The target is a thioesterase superfamily protein from Frankiaceae.

Target sequence: METPVRMTPDPERRELARYPWVHEIRARFADVDNLGHINNVAVVSYYEDARATFNNELLGLFSLHGSAKAGPFHFLVAQSKVDYLAEAHYPGTFQVGVAIGPIGRSSVIYYAGLFRDGRCLGLADAVLVHRVEGSTTPVPPDRRALLEKMAFRGGN

Starting minibinder sequence: EIVFIFKDENLTVKLTIDDDGTIDLKITYKNKDGIIIISEFRFPAADRHGIDITDLIRYTIDIFD

Here is the predicted structure of the unmutated complex.
């Protein structure tokens, strides 16, 4: 019987050193299921928190109150993909690596990985679209330049 | 390969189970502003326990509405 086709993420994506920016997240008891594992939604929230923190530190554009009522979003998450490669356990801390992938006219691809003790537990990709007051607009040149400095360190 | 598709006016949920047991949950949602949002969650066969399909669907809808 032939071996089934297996999803094989790019090995470089599973190396924390490829990410120019790293965020530390401590697991909370509220994040666990009955078996001490971090639930799937909590894992997604770790990636979102890291991206929001990254953008706020790099661009100064994102409010932690983030809703449309608290202020305008400058980026909309239009697409996301999360790979759950291994279980994440409570208690303890994780590292989320964040890097910039391709930058389009109005879109930016964010790469992220979830790590503990050098082991990659998951990967996340997100396509964020630059918007002003509900309209898709080009990424301004100064923001593009900042994002380009944080590119994923692959392909060498 | 096993595929399940659930479709409503603004929501499509596609669940795929590959031959190796990998589960792919893809959610396409049209929010109240008419914007198409796509979220995909993938679980290799070795780590299928604790797949929160309903919670992932709700989270996707809530965060984009």
């Amino acid at each position: 019987m032939e071996t089934p086709v297996r999803m094989t993420p790019d090995p470089e994506r599973r190396e924390l050193a490829r990410y120019p920016w790293v965020h530390e997240i401590r697991a909370r008891f509220a994040d666990v299921d009955n078996l001490g594992h971090i639930n799937n939604v909590a894992v997604v929230s770790y990636y979102e928190d890291a991206r929001a923190t990254f953008n706020n530190e790099l661009l100064g554009l994102f409010s932690l109150h983030g809703s449309a009522k608290a202020g305008p979003f400058h980026f909309l998450v239009a697409q996301s993909k999360v790979d759950y490669l291994a279980e994440a356990h409570y208690p303890g801390t994780f590292q989320v690596g964040v890097a910039i992938g391709p930058i389009g006219r109005s879109s930016v691809i964010y790469y992220a990985g979830l790590f503990r003790d050098g082991r990659c537990l998951g990967l996340a990709d997100a396509v964020l679209v630059h918007r002003v007051e509900g309209s898709t607009t080009p990424v301004p040149p100064d923001r593009r330049a900042l994002l380009e400095k944080m590119a994923f360190r692959g392909g060498n | 390969e096993i595929v399940f598709i659930f479709k409503d006016e603004n929501l499509t949920v596609k669940l795929t189970i590959d031959d190796d047991g990998t589960i792919d949950l893809k959610i396409t949602y049209k929010n109240k502003d008419g914007i198409i949002i796509i979220s995909e969650f993938r679980f290799p066969a070795a780590d299928r326990h604790g797949i929160d399909i309903t919670d992932l669907i709700r989270y996707t809808i809530d965060i984009f509405d």

Every structure and effect described here comes from computational prediction, not from measurement.

The first mutant carries E40Y and D52E, and predicted binding gets far worse. In the binder's fourth strand, Tyr40 keeps the backbone hydrogen bonds that Glu40 makes with target Ser80 and Val82, and touches target Gln79 as well as Lys81. Binder Asp52 only grazes target Asn40, whereas the longer Glu52 hydrogen bonds to it but approaches target Asp33. That repulsion may contribute, though the pose also shifts and neither mutation is tested alone. The starting design remains the parent sequence.

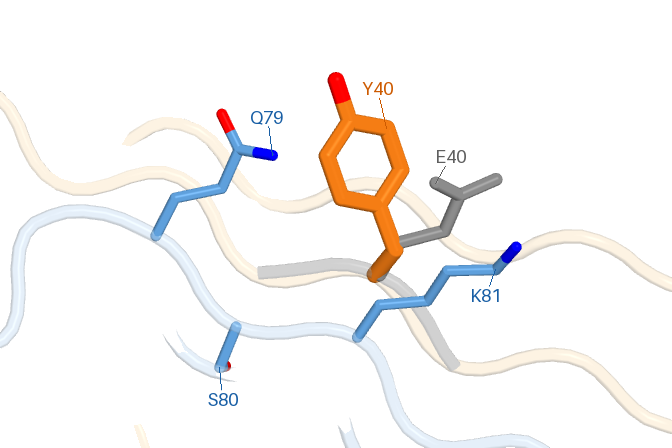
E40Y, with the old side chain in gray, the new one in orange, and target Gln79, Ser80 and Lys81 in blue. The close-ups each come from a single predicted structure, whose polar contacts are dashed; the text counts only contacts that most of the models share.

The mutant with D19E, I51K and Y59L is predicted to bind the target worse. On the binder's helix, Leu59 still meets target Val41 and Val44 but gives up the tyrosine's packing and hydrogen bond with target Glu48. Binder Phe43 also loses target Asn40. Since binder positions 19 and 51 make little or no contact, the missing polar partner for Glu48 is a plausible cause.

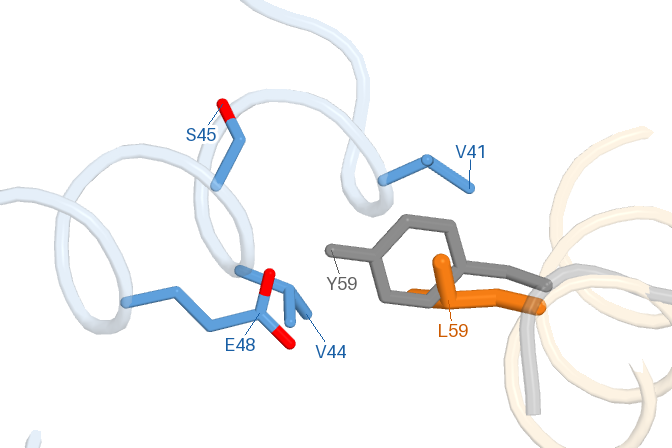
Y59L beside target Val41, Val44, Ser45 and Glu48.

For S39I, D55N and F64Q, the computed verdict is strongly destabilizing for binding. In the parent sequence, Ser39 hydrogen bonds to target Ser80, Asp55 brushes target Val41, and Phe64 rests on target Val77. Isoleucine has no hydroxyl to offer and glutamine is far less hydrophobic than phenylalanine, but the mutant cannot be placed reliably, so its contacts are unknown.

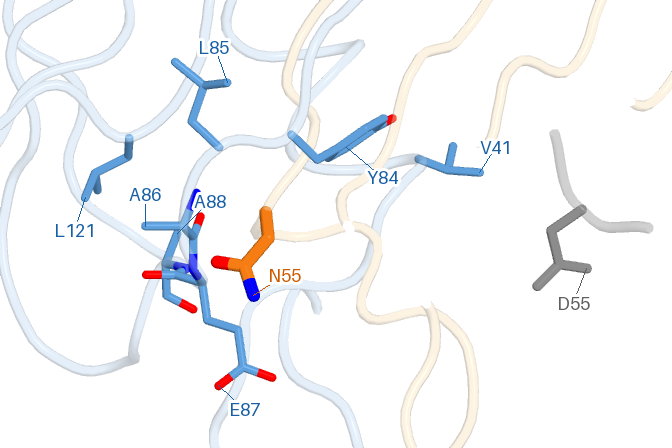
D55N overlaid on the parent pose, with target residues including Val41, Tyr84 and Glu87.

With E40N, P44N and D55Q, binding is expected to deteriorate. Binder Asn40 retains the glutamate's contacts, and position 55 stays marginal. Binder Asn44 touches target Leu85 as the proline does, and adds hydrogen bonds to the backbone of target Tyr84 and Leu85. These contacts do not explain the decline.

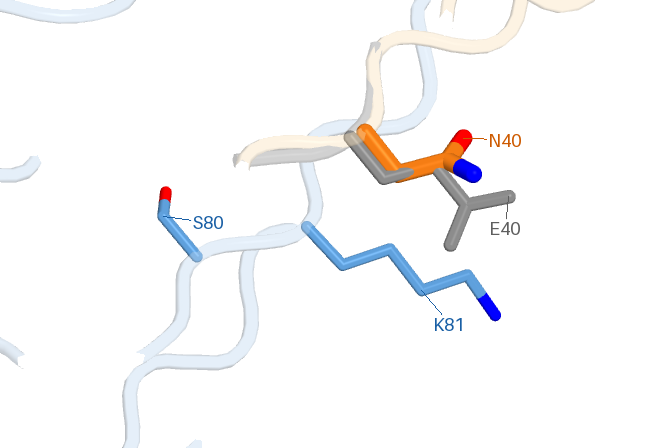
E40N beside target Ser80 and Lys81.

Against the parent sequence, I37Y, F41Y, D52E and Y59F are predicted to make a much poorer binder. No dependable pose emerges. In the parent, Ile37 sits on target Ala78 and Phe41 lies among target Val44, Val82 and Tyr84, largely nonpolar sites that may resist a tyrosine hydroxyl. Binder Phe59, conversely, lacks the hydroxyl that bonds to target Glu48. Any of these could matter.

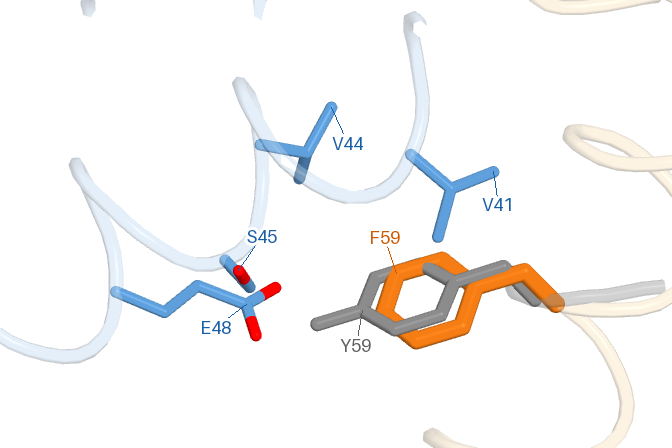
Y59F overlaid on the parent pose, near target Val41, Val44, Ser45 and Glu48.

When it comes to E40N with R42E, modelled binding gets far worse. In the parent sequence, Arg42 lies against target Met7 and Asp83 while its backbone pairs with target Val82 and Tyr84. A glutamate there could repel Asp83, and E40N removes a negative charge beside target Lys81. Both ideas rest on the parent structure, as the mutant's placement is uncertain.

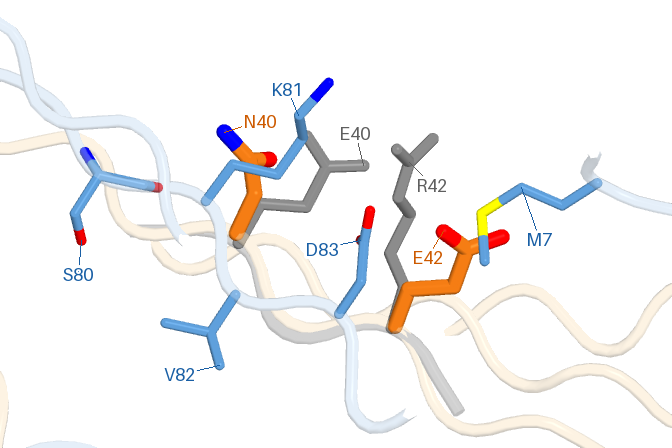
R42E and E40N overlaid on the parent pose, with target Met7 and Ser80 through Asp83.

The next mutant combines D18Y, I38T and I63Y, and it is predicted to bind better. Binder Ile63 hardly reaches target Glu48, but Tyr63 extends from the helix to cover both Glu48 and Val77. In the binder's second strand, Tyr18 gains a contact with target Arg6, while binder Asp20 and Thr22 engage target Val5 through Met7. Binder Thr38 preserves the backbone bonds to target Ala78 and Ser80. The wider footprint probably accounts for the gain, and all three mutations enter the parent sequence.

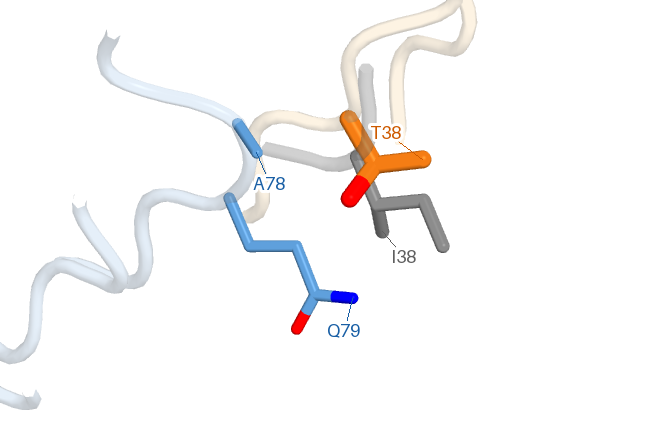
I38T beside target Ala78 and Gln79.

The prediction for R42M, I51E and Y63H is a large destabilization of binding. Binder Met42 keeps the strand pairing but loses the arginine's salt bridge to target Asp83 and its bond to the backbone of target Arg6. Binder His63 hydrogen bonds to target Glu48 but no longer reaches Val77, and binder Glu51 finds no steady partner. Contacts elsewhere are both gained and lost, so the cause is hard to isolate.

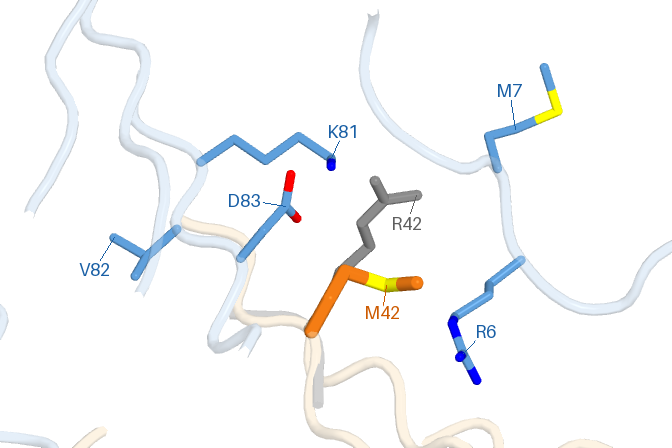
R42M among target Arg6, Met7, Lys81, Val82 and Asp83.

For the Y18I, G21M, I37A and F43M mutant, binding is expected to deteriorate sharply. The mutations alter the side chains that meet target Arg6 (binder Tyr18), Ala78 (binder Ile37) and Tyr84 (binder Phe43), and add bulk at a glycine close to target Pro4. Lost packing is a reasonable guess, but there is no trustworthy pose to check it against.

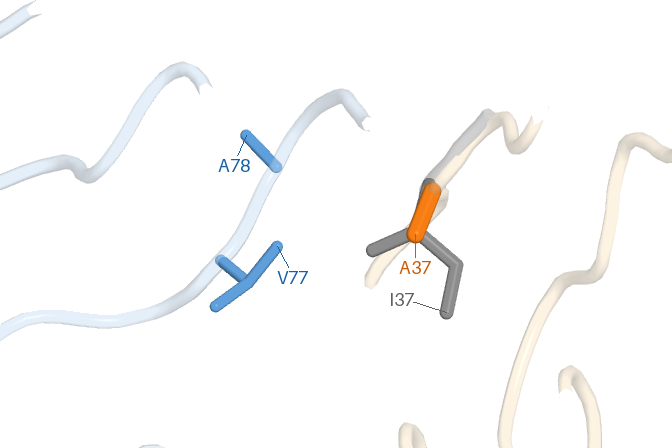
I37A overlaid on the parent pose, next to target Val77 and Ala78.

Compared with the parent sequence, K32R and G50S are predicted to leave binding about the same. Both lie in binder loops. Position 32 has no lasting target contact with either side chain, and Ser50 keeps the glycine's backbone hydrogen bond to target Asn40, which needs no particular side chain. The parent sequence is retained.

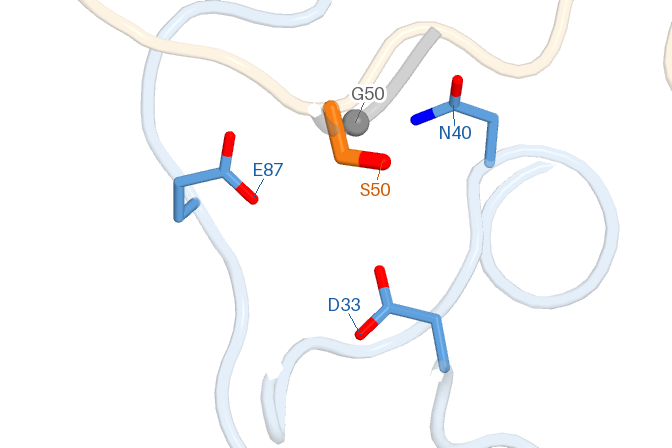
G50S near target Asp33, Asn40 and Glu87.

When it comes to F41M, R42K, D55S and Y63L, computed binding gets far worse. Binder Met41 holds on to target Tyr84 but loses Val44 and Val82, and binder Leu63 keeps target Glu48 but misses Val77. Binder Lys42 remains near the like charge of target Lys81 without the arginine's salt bridge to Asp83. Position 55 stays peripheral, while binder Tyr18 and Asp20 lose contacts with target Pro4 through Arg6. Thinner packing where the two aromatic rings sit in the parent is probably part of the cost.

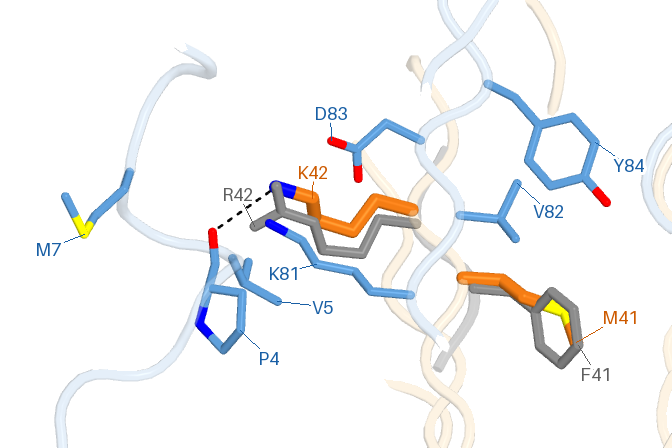
R42K and F41M, with target residues including Met7 and Lys81 through Tyr84.

The mutant with D47M and F64H is predicted to bind better. The binder's loop residue Asp47 sits close to the like charge of target Glu87, whereas Met47 settles against target Tyr84, Ala86 and Glu87. Binder His64 keeps the phenylalanine's contact with target Val77. Binder Ser39 picks up a bond to target Ser80, and binder Asp20 drops one to target Val5. Exchanging repulsion for packing is the likeliest benefit, although the two mutations are not separated. Both are carried forward.

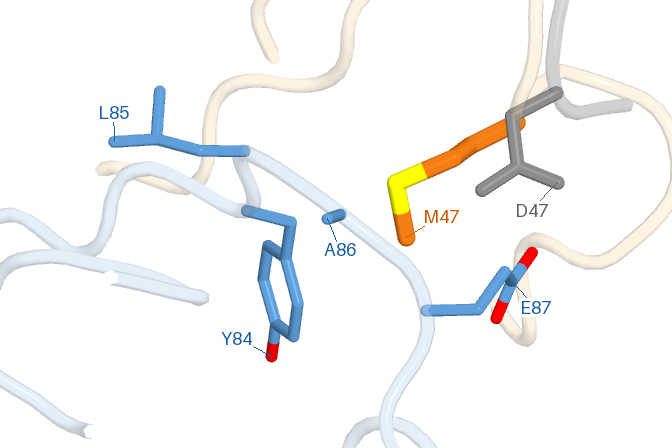
D47M beside target Tyr84, Leu85, Ala86 and Glu87.

For E1S and D8E, the computed verdict is roughly neutral for binding. Neither binder position has a persistent target contact before or after mutation. Binder Arg42 loses touch with target Arg6 and Met7 at no evident cost, which suggests those contacts contribute little. The parent sequence stands.

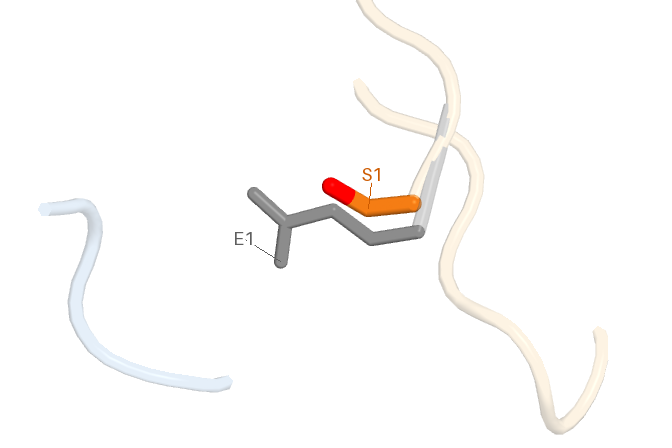
E1S, with no target residue near enough to be drawn.

With E40Q, I51D and L56W, binding is expected to deteriorate greatly. In the parent sequence, Leu56 fits against target Asn40 and Val41, where a tryptophan may be too bulky. Binder Gln40 removes the negative charge next to target Lys81, and binder Asp51 puts a charge at a formerly hydrophobic position. The mutant's pose is too uncertain to choose among these explanations.

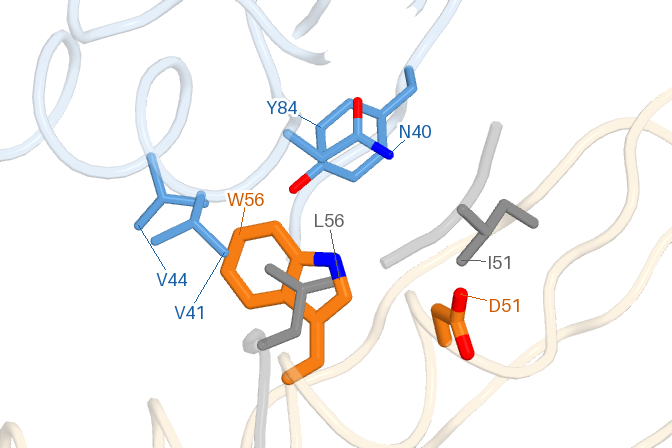
L56W and I51D overlaid on the parent pose, near target Asn40, Val41, Val44 and Tyr84.

Against the parent sequence, I35R and R42L are predicted to make a much poorer binder. Binder Ile35 rests on target Leu76, but in the mutant's displaced pose Arg35 lies near the like charge of target Arg14 and bonds to the backbone of target Leu85. Binder Leu42 pairs with target Ser80 instead of Val82 and Tyr84, and binder Ile37 and Met47 lose target Ala78 and Tyr84, respectively. The strand appears to have slipped out of register, and either mutation could be responsible.

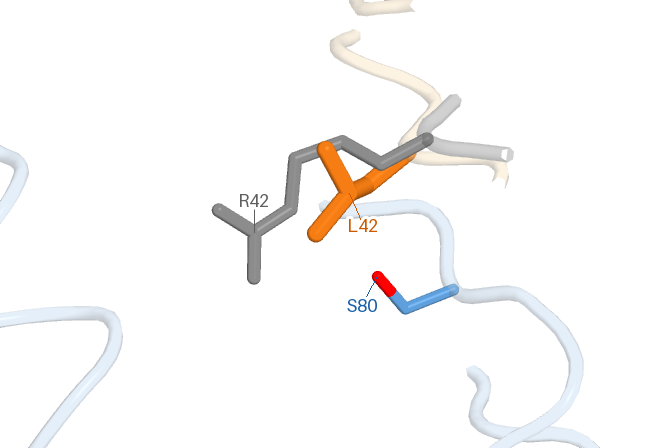
R42L beside target Ser80, with the parent binder overlaid on the mutant's pose.

When it comes to E1S, R42N, G50S and Y59H, predicted binding gets better. Binder Asn42 keeps the backbone pairing with target Val82 and Tyr84 and still touches Asp83, giving up the salt bridge but also the positive charge near target Lys81. The salt bridge therefore looks dispensable. Binder Ser50 adds a hydrogen bond to target Glu87, while binder His59 loses target Val44 but keeps Val41 and the bond to Glu48. Binder Ser1 stays out of contact. E1S and G50S each appear in an earlier neutral mutant, so the gain may come from positions 42 and 59 or from the combination. All four enter the parent sequence.

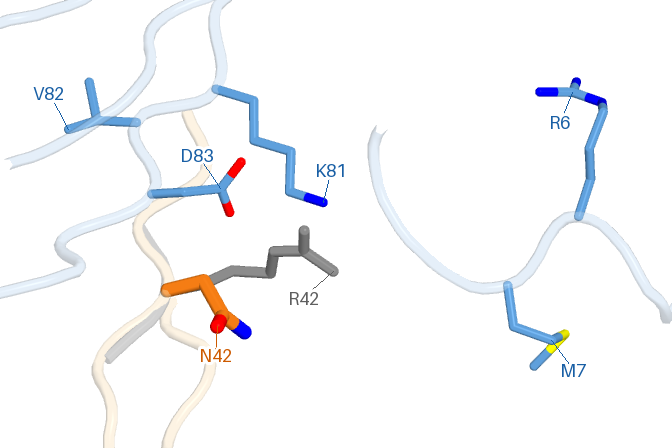
R42N among target Arg6, Met7, Lys81, Val82 and Asp83.

The mutant with T38W, P44W, L56W and H64W is modelled as binding far worse. Each tryptophan reaches more of the target: Trp38 adds target Gln79, Trp44 spreads over target Arg6 through Pro9 and Leu85, Trp56 adds target Tyr84, and Trp64 adds target Ser80. However, the binder moves, and its Ser39, Ser50 and Asp52 lose hydrogen bonds to target Ser80, Glu87 and Asn40, respectively. The bond from binder His64 to the backbone of target Val77 also goes. The extra bulk seems to pry apart the polar contacts.

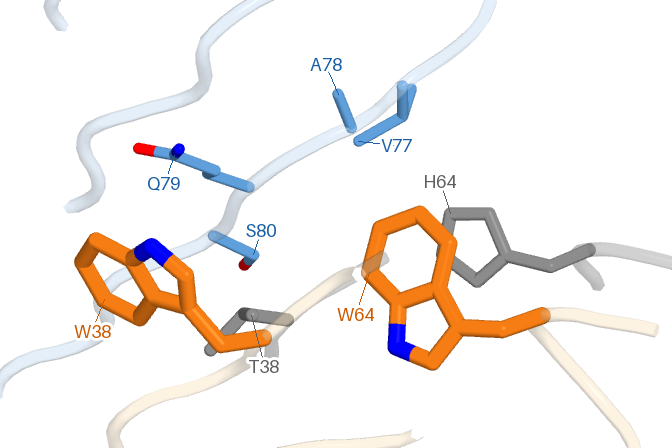
T38W and H64W beside target Val77, Ala78, Gln79 and Ser80.

For T38Y and H59W, the computed verdict is destabilizing for binding. Binder Tyr38 makes the same backbone bonds as the threonine. Binder Trp59 keeps target Val41 and the hydrogen bond to Glu48 and adds Val44, but binder His64 no longer rests against target Val77. The larger ring may nudge the helix, though the contacts offer only a partial explanation.

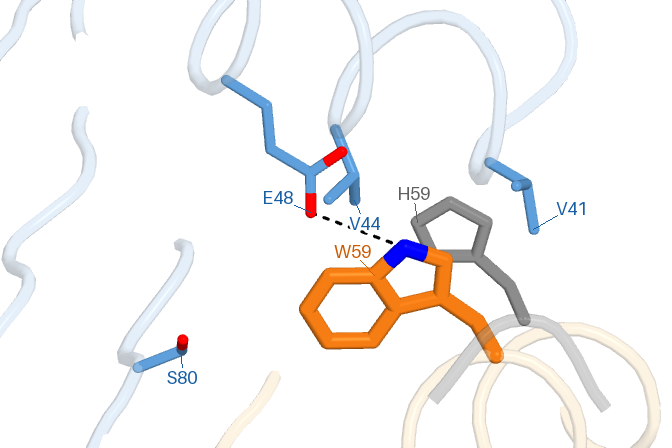
H59W near target Val41, Val44, Glu48 and Ser80.

The best design overall carries E1S, D18Y, I38T, R42N, D47M, G50S, Y59H, I63Y and F64H. It is predicted to bind far better than the starting design, with a confidently modelled interface.

Final sequence: SIVFIFKDENLTVKLTIYDDGTIDLKITYKNKDGIIITSEFNFPAAMRHSIDITDLIRHTIDYHD

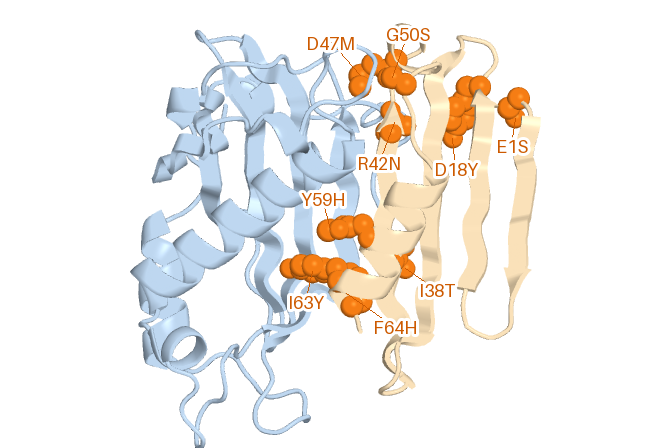
The final complex, with the target in pale blue, the binder in pale orange, and side chains that differ from the start as orange spheres.

The predictions favor a binder strand that pairs with the target backbone from Ala78 to Tyr84 through binder positions 38, 40 and 42. Along it, they favor isoleucines at 35 and 37 for target Leu76 and Ala78, a small hydroxyl at 39 for target Ser80, and glutamate at 40 beside target Lys81. Phenylalanines at 41 and 43 together cover target Val44, Val82 and Tyr84, and a neutral asparagine suffices at 42. In the following loop, methionine at 47 and serine at 50 suit the surface around target Glu87. On the helix, the preference is for leucine at 56, a tyrosine or histidine at 59 that hydrogen bonds to target Glu48, and rings at 63 and 64 that reach target Val77.

Because the mutations come in groups, each preference is an inference. With that caution, the predictions argue against acidic side chains near target Asp33, Asp83 or Glu87, against removing the rings at binder positions 41 and 63, and against crowding the interface with tryptophans, whose added contacts can come at the expense of the pose and its hydrogen bonds.